Substitutions in a minibinder against Eco29kI

The surface covered on the target, the bacterial restriction endonuclease Eco29kI, is a largely helical patch bordered by loops and a short piece of strand. The binder is a helical protein of 70 residues that faces this patch mainly with its second and third helices. All structures described here are models, and every effect on binding comes from calculation, not from measurement.

Target sequence: MATDEYNPLDYANLTKNCVQELMTRGPYPLEFPEPFFGSGVYALFYTGSFAPYRPIRSIEATWPIYVGKAVPPGARKGAKSSGPSRALFQRLREHRDSIKAADNLSPDDFVCRYLVVTPLWITMAERFLIENFQPVWNVCIEGFGLHDPGSGRYQGQRSWWDVLHPGRSWAKRLKETRSRGEADKLVREFLRNHKPGSSMPALDADPSHFMEDDED

Starting binder sequence: SKEESMERLEELRDDFIDALRDGGADAQDALQRLFSFVQELEQNGAGSFSESELFEFFEEMDRMMDEALR

Structure prediction before any mutation:
């Protein structure tokens, strides 16, 4: 029986390869003087001195604070004939603007890595990276990736991210039902076990092990 | 055909999601069959599918995984 057969399509191996490929790119400053082509996945890394983020400060860009994806627009029928996308460039610029708007963050305190991925695999690649790193902006304090809801749609709650990092003008119009002290406590508590060198639950090839703690 | 390939993708996805709902015992094997078929489509040209169609397929699968694991 071949009970020890290596399968490169095992979930754990796909995750390892995705992480390894991402880490061979960059890191780059969170500033892009010229547009570039590609869609795919990316990670942001914090290099600054905001005290709640000290456990994940990552000068060598090895432990991300955020993972996301950049996909061609949903209206891109026939995308194979329309030329290469700038989705990664556009998405990273939006994130730079959000960070710049925050009163207690600076784009200079971030670097990024990104991986151009064929559209077929973008969603799973993002999932692999988020499951592997459990970034605080993805799992603990949500809201970084949101856009202005517009059209008077400001009856919702201000996100944890906008509570901790106030400054986005449209977010100030949302209901403030959460406090900065609560957000700070959530981050400090989360990062006790989600930082470089933490003993994370073992990631087996069994996808059912990935159901824990994805609701924050 | 494109329709046959999409039906096969949906069958393989549904097998994987069912395995997750049943406690996960067969989920790795089901996922390997799905990803093996996706790789086969890529090698033989997934040109009949738009990028939007394949993206939407995996977005739906990601939502179904989250629901099944809850």
């Amino acid at each position: 029986m071949a009970t020890d057969e290596y399968n490169p399509l095992d979930y754990a191996n796909l995750t390892k390869n995705c992480v390894q490929e991402l880490m061979t790119r960059g890191p780059y400053p969170l500033e892009f003087p010229e547009p570039f082509f590609g869609s795919g996945v990316y990670a942001l890394f914090y290099t600054g001195s905001f005290a709640p983020y000290r456990p994940i400060r990552s000068i060598e860009a090895t432990w991300p604070i955020y993972v996301g994806k950049a996909v061609p627009p949903g209206a891109r029928k026939g995308a194979k004939s329309s030329g290469p996308s700038r989705a990664l460039f556009q998405r990273l610029r939006e994130h730079r603007d959000s960070i710049k708007a925050a009163d207690n963050l600076s784009p200079d305190d971030f670097v990024c890595r990104y991986l151009v991925v064929t559209p077929l695999w973008i969603t799973m690649a993002e999932r692999f990276l988020i499951e592997n790193f459990q970034p605080v902006w993805n799992v603990c304090i949500e809201g970084f990736g949101l856009h202005d809801p517009g059209s008077g749609r400001y009856q919702g709650q201000r996100s944890w991210w906008d509570v901790l990092h106030p400054g986005r003008s449209w977010a100030k119009r949302l209901k403030e039902t959460r406090s900065r002290g609560e957000a700070d406590k959530l981050v400090r508590e989360f990062l006790r076990n989600h930082k470089p060198g933490s003993s994370m639950p073992a990631l087996d090839a069994d996808p059912s092990h990935f159901m824990e703690d994805d609701e924050d | 055909s494109k329709e046959e390939s999409m039906e096969r993708l949906e069958e393989l996805r549904d097998d994987f999601i069912d395995a997750l709902r049943d406690g996960g015992a067969d989920a790795q094997d089901a996922l390997q069959r799905l990803f093996s078929f996706v790789q086969e489509l890529e090698q033989n040209g997934a040109g009949s599918f738009s990028e939007s169609e394949l993206f939407e397929f995996f977005e739906e699968m990601d939502r179904m995984m989250d629901e099944a694991l809850r």

Each candidate is built on, and compared with, the best design so far, called the template. Substitutions always refer to the binder.

(1) F55L/E59K is predicted to bind far more weakly than the starting design. Both positions lie on helix 3. In the template, F55 rests against target K69 and V71, while E59 forms a salt bridge with K69 and a hydrogen bond to target T123. The candidate cannot be placed reliably on the target. Leucine offers less surface than phenylalanine, and lysine puts a positive charge where an acid had paired with one. Either could be harmful, and their effects cannot be separated.

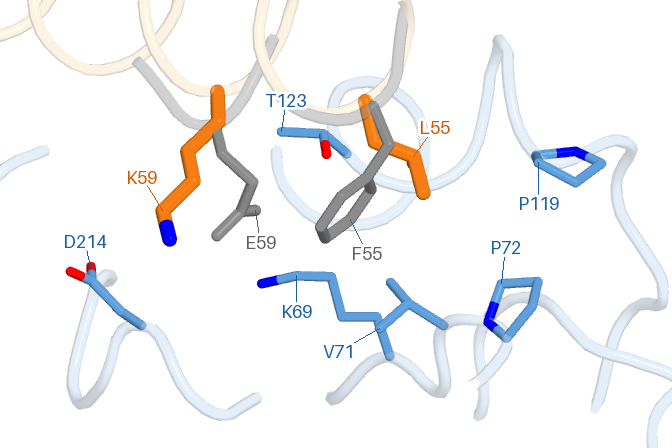
F55L/E59K near target K69, V71 and T123, with old side chains in gray, new ones in orange and target residues in blue. Dashes in these pictures mark polar contacts in a single prediction; the text goes by what most predictions agree on, which may be fewer bonds.

(2) D62A scores far below the template. D62, on helix 3, lies against target T123 and R127 and forms a salt bridge with the arginine. With alanine there, the model finds no dependable binding arrangement. A methyl group can neither pair with the charge nor reach as far, which suggests that this carboxylate helps anchor the helix.

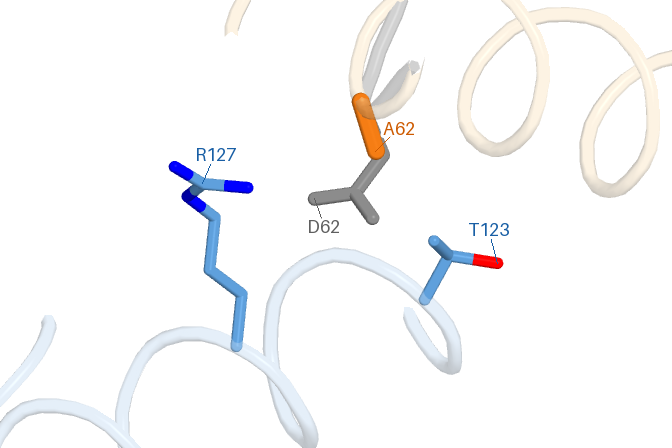
D62A laid onto the pose of the earlier design, with target T123 and R127.

(3) With M61F/R70Y, the modelled interface deteriorates. Phenylalanine at position 61, on helix 3, touches target M124 as methionine did. Position 70, at the binder's C-terminus, has no lasting contact with the target as either residue. Elsewhere, binder E51 loses its contact with target P119. A rigid ring at 61 may shift the helix a little, but the paired substitution leaves the cause open.

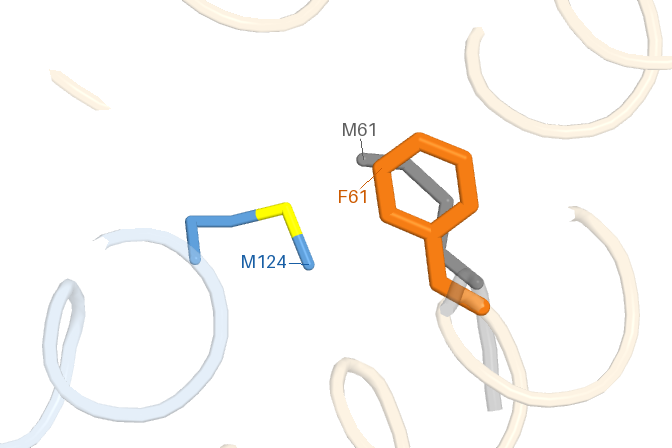
M61F beside target M124.

(4) S52A ranks about level with the template. The serine, near the start of helix 3, only grazes target G74, and the alanine makes no persistent contact. Binder Q32 gains a contact with target L9, without evident benefit. The serine hydroxyl appears dispensable at this edge of the interface, and the template is unchanged.

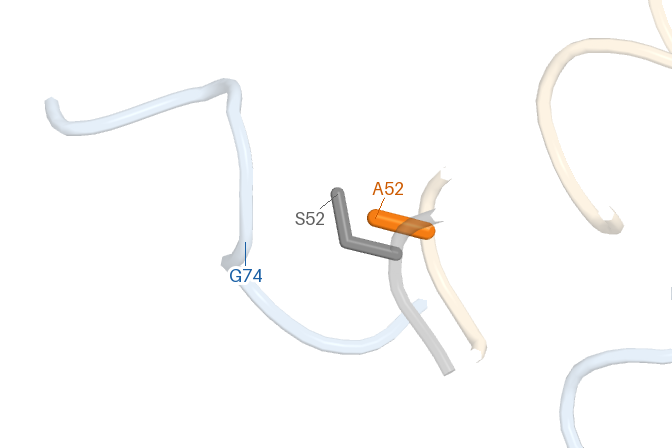
S52A near target G74.

(5) E42D leaves predicted binding essentially unchanged. E42, on helix 2, lies against target L120 and accepts a hydrogen bond from target W121. Aspartate, shorter by one methylene group, keeps the L120 contact but loses the hydrogen bond. That bond therefore seems to contribute little, and the template keeps its glutamate.

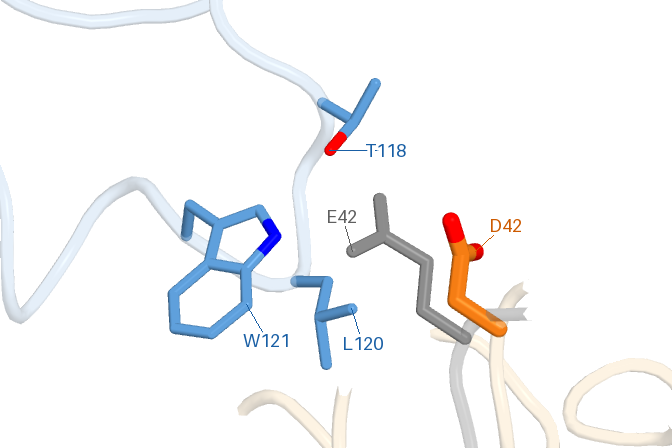
E42D with target T118, L120 and W121.

(6) The calculation strongly disfavors D66P. D66 sits one turn beyond D62 on helix 3 and also forms a salt bridge with target R127. The proline candidate has no trustworthy placement on the target. Proline removes the charge and, lacking a backbone amide hydrogen, tends to break helices. The result may thus reflect a distorted helix as much as a lost ion pair.

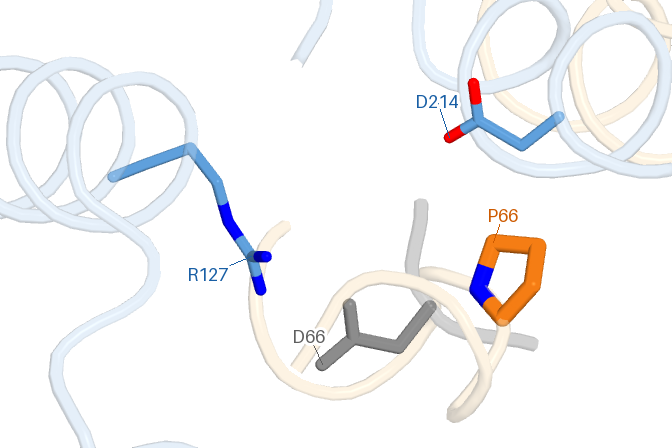
D66P with target R127 and D214.

(7) M61L is predicted to bind more tightly and becomes the template. Methionine at this helix 3 position lies against target M124, whereas leucine only brushes it, so the contacts do not explain the gain. Leucine is nonpolar, less flexible than methionine and well suited to helices, and it may help hold the binder in a suitable shape.

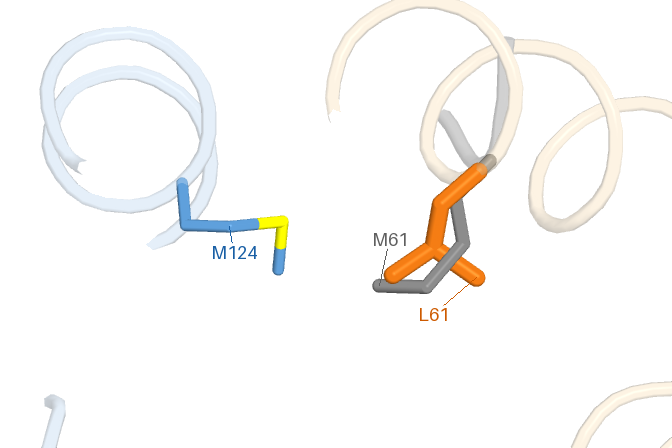
M61L next to target M124.

(8) D62A, now on the template carrying L61, again ranks far worse. Here the aspartate touches target T123 and engages R127 through both a salt bridge and a hydrogen bond involving the backbone. The alanine candidate once more lacks a credible bound structure. The same outcome in two backgrounds strengthens the inference that the pairing of D62 with R127 is central.

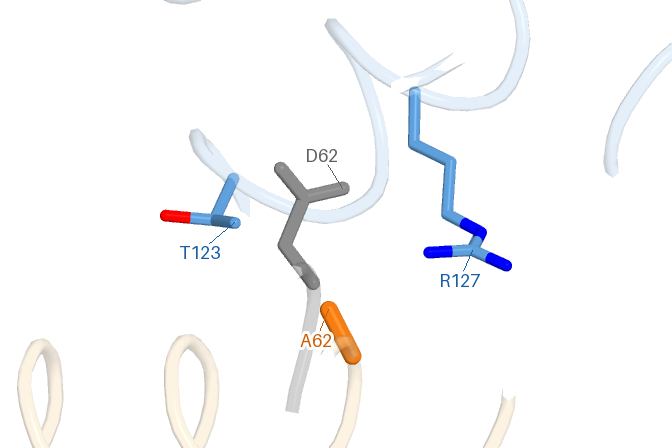
D62A in the L61 background, with target T123 and R127.

(9) For L69R, the calculation shows no clear preference, and the template stands. L69, at the end of helix 3, touches target F210 in a loop near the target's C-terminus. Arginine gives up that contact and brings its positive charge close to target R127. Both changes would be expected to cost something, yet no penalty emerges, perhaps because a long side chain at the helix end can move into solvent.

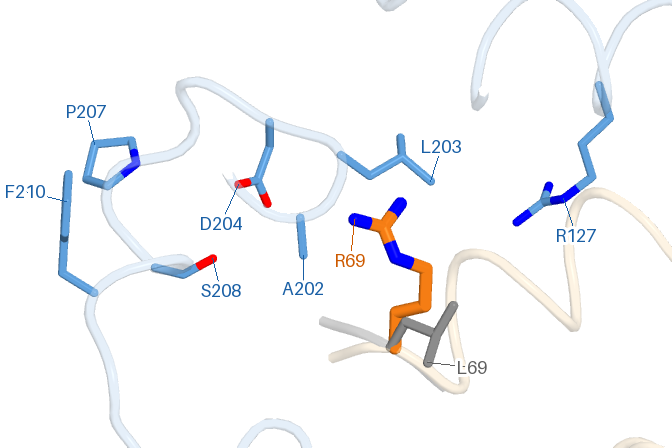
L69R with target R127, P207, S208 and F210 among the surrounding residues.

(10) The modelled interface deteriorates sharply with F35R/L54M. In the template, F35 on helix 2 sits against a hydrophobic cluster of target L14, W121 and M124, and L54 on helix 3 contacts target L120. No reliable complex is obtained for the candidate. Burying a charged arginine in that cluster is the likelier cause, since methionine is a mild replacement for leucine, but neither substitution is tested alone.

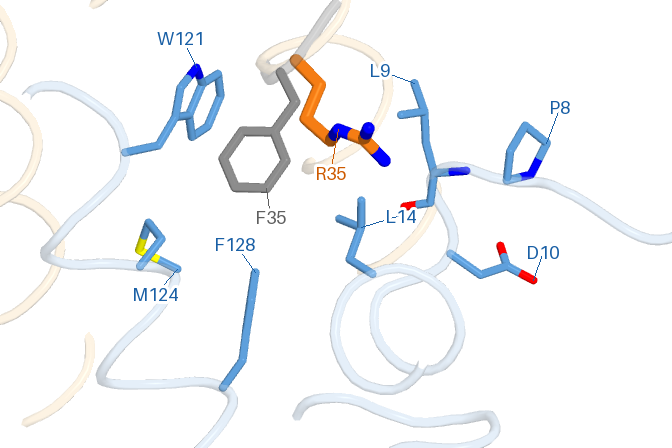
F35R laid onto the pose of the earlier design, with target L14, W121, M124 and F128.

(11) Q39G/F55Y scores above the template, and both substitutions are carried forward. Position 39, on helix 2, has no sustained contact with the target as glutamine or as glycine. On helix 3, F55 touches target V71, A75 and R76, and tyrosine keeps V71 and A75 while losing R76. Tyrosine preserves the aromatic ring and adds a hydroxyl, which could suit a site where nonpolar and polar groups meet. The contacts give no clear reason for the gain, however, and it belongs to the pair.

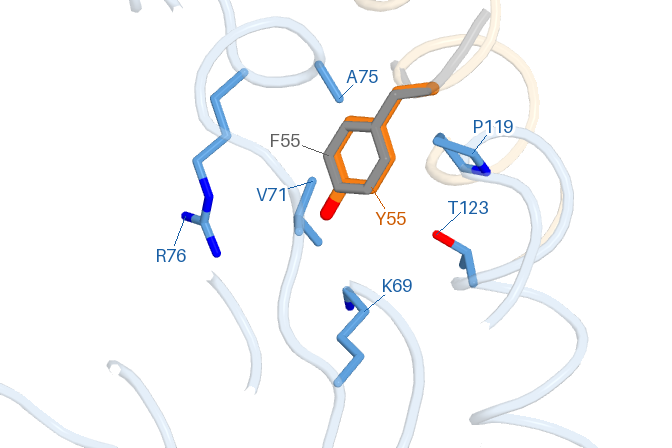
F55Y with target K69, V71, A75 and R76.

(12) S52Y scores about the same as the new template and is not retained. The serine skims the stretch from target G74 to K77, while tyrosine settles against A75. The firmer contact brings no predicted advantage. Together with the alanine result, this suggests that position 52 tolerates small and large side chains alike.

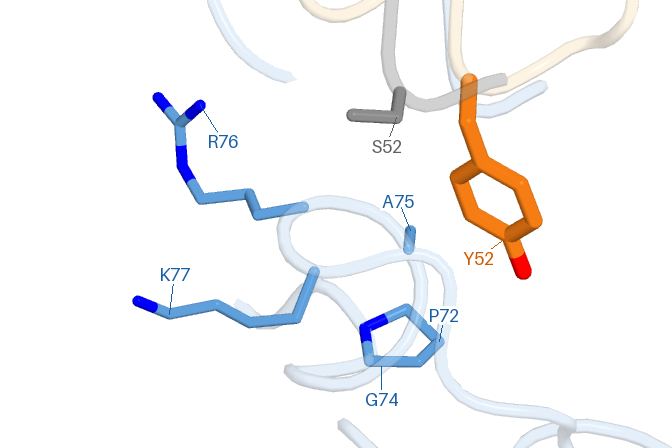
S52Y beside target P72 and the stretch from G74 to K77.

(13) Q28H is predicted to bind much more weakly. Q28, early in helix 2, hydrogen bonds to the backbone of target L9 and Y11, and both touches and hydrogen bonds to target D10. Histidine maintains none of these interactions, and binder Q32 also loses its contact with L9. The flexible glutamine amide can donate and accept hydrogen bonds at once, in a geometry that the shorter, rigid imidazole probably cannot reproduce.

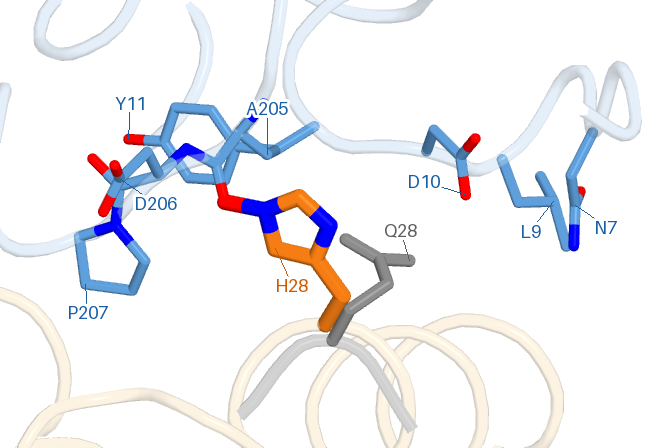
Q28H with target N7, L9, D10 and Y11.

(14) M65K ranks far worse than the template. M65, on helix 3, lies against target Y11 and R127, and with lysine in its place the binding arrangement becomes uncertain. The two side chains are similar in length, so charge is the probable difficulty. The lysine would carry an ammonium group into a partly buried site beside the positive R127.

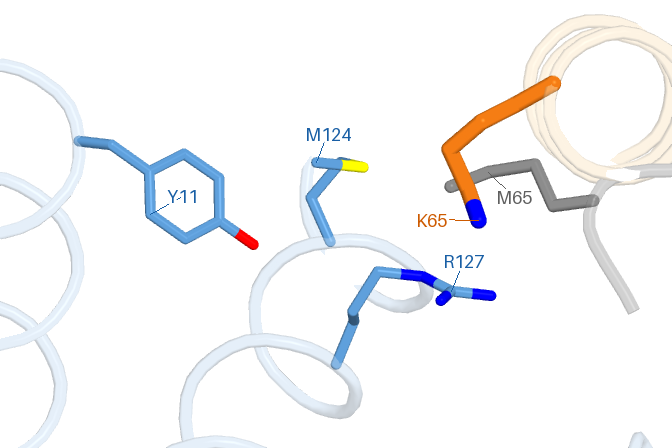
M65K with target Y11, M124 and R127.

(15) Q28H/L69N is disfavored by the calculation. H28 touches target D10 here but again lacks the hydrogen bonds that glutamine makes to L9, D10 and Y11. N69 keeps the contact that leucine had with target F210, and binder D62 gains a close contact with target R127. The decline is smaller than with Q28H alone, although the contacts do not establish why. Both histidine candidates are consistent with a need for the glutamine's hydrogen bonds.

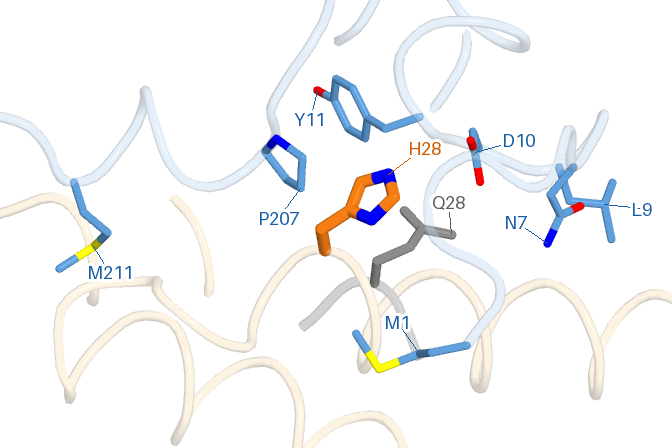
Q28H, as modelled together with L69N, near target L9, D10 and Y11.

(16) Predicted binding is far weaker with L61E. The leucine makes only slight contact with target M124, yet the glutamate candidate cannot be positioned with any confidence. So small a contact is unlikely to account for the loss. More plausibly, position 61 lies in nonpolar surroundings, formed partly by the binder itself, where a carboxylate is costly to bury.

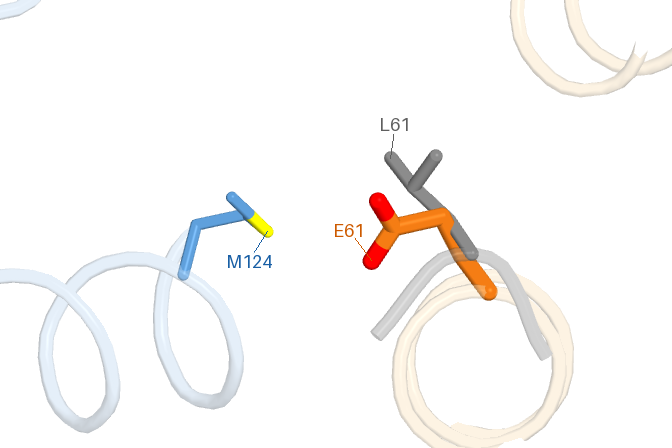
L61E beside target M124.

(17) With M65W, the modelled interface improves, and the substitution is kept. Tryptophan retains the contacts of methionine with target Y11 and R127, extends to M124 and P207, and hydrogen bonds to the P207 backbone. Binder F16 and L31 now also touch P207, and L61 sits more firmly against M124, although D62 loses its backbone-mediated hydrogen bond with R127. The broad, uncharged indole appears to fill the site and engage the target's C-terminal loop, with its ring NH serving as the donor.

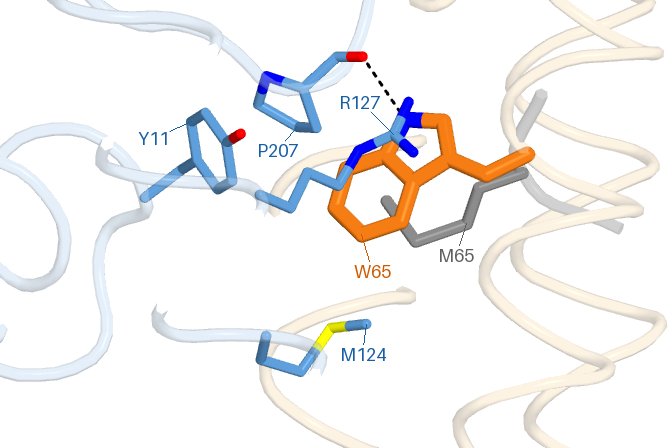
M65W with target Y11, M124, R127 and P207.

Candidate 17 is the best design overall. It carries Q39G/F55Y/M61L/M65W, ranks far better than the starting design and has a confidently modelled interface.

Final binder sequence: SKEESMERLEELRDDFIDALRDGGADAQDALQRLFSFVGELEQNGAGSFSESELYEFFEELDRMWDEALR

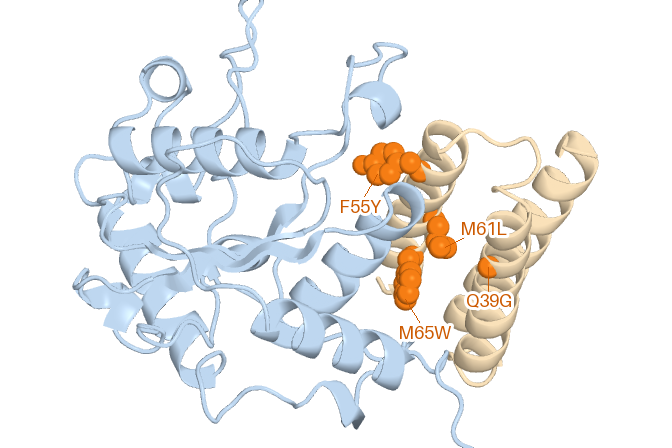
The final complex, with the target in pale blue, the binder in pale orange and the side chains that differ from the start as orange spheres.

For this target, the predictions favor a hydrophobic center with well-placed polar groups around it. In the final model, binder F35, V38, L54 and F58 cover the surface formed by target L14, L120, W121 and M124, although none of these is varied alone. The calculation prefers leucine at binder position 61 and tryptophan at 65, which reaches from target Y11 and R127 to P207. Tyrosine at 55, favored together with G39, lies on target V71 and A75 and hydrogen bonds to K69 in the final model.

Among the polar positions, the predictions most clearly support D62, paired with target R127, and Q28, hydrogen bonded to the target's N-terminal segment. D66 and E59, opposite target R127 and K69, are also best left acidic, though the evidence there is less direct. The tested changes at 42, 52 and 69 make little difference on their own. The predictions argue against lysine at 65, glutamate at 61, alanine at 62, histidine at 28 and proline at 66 and, from paired substitutions only, against positive charge at 35 or 59.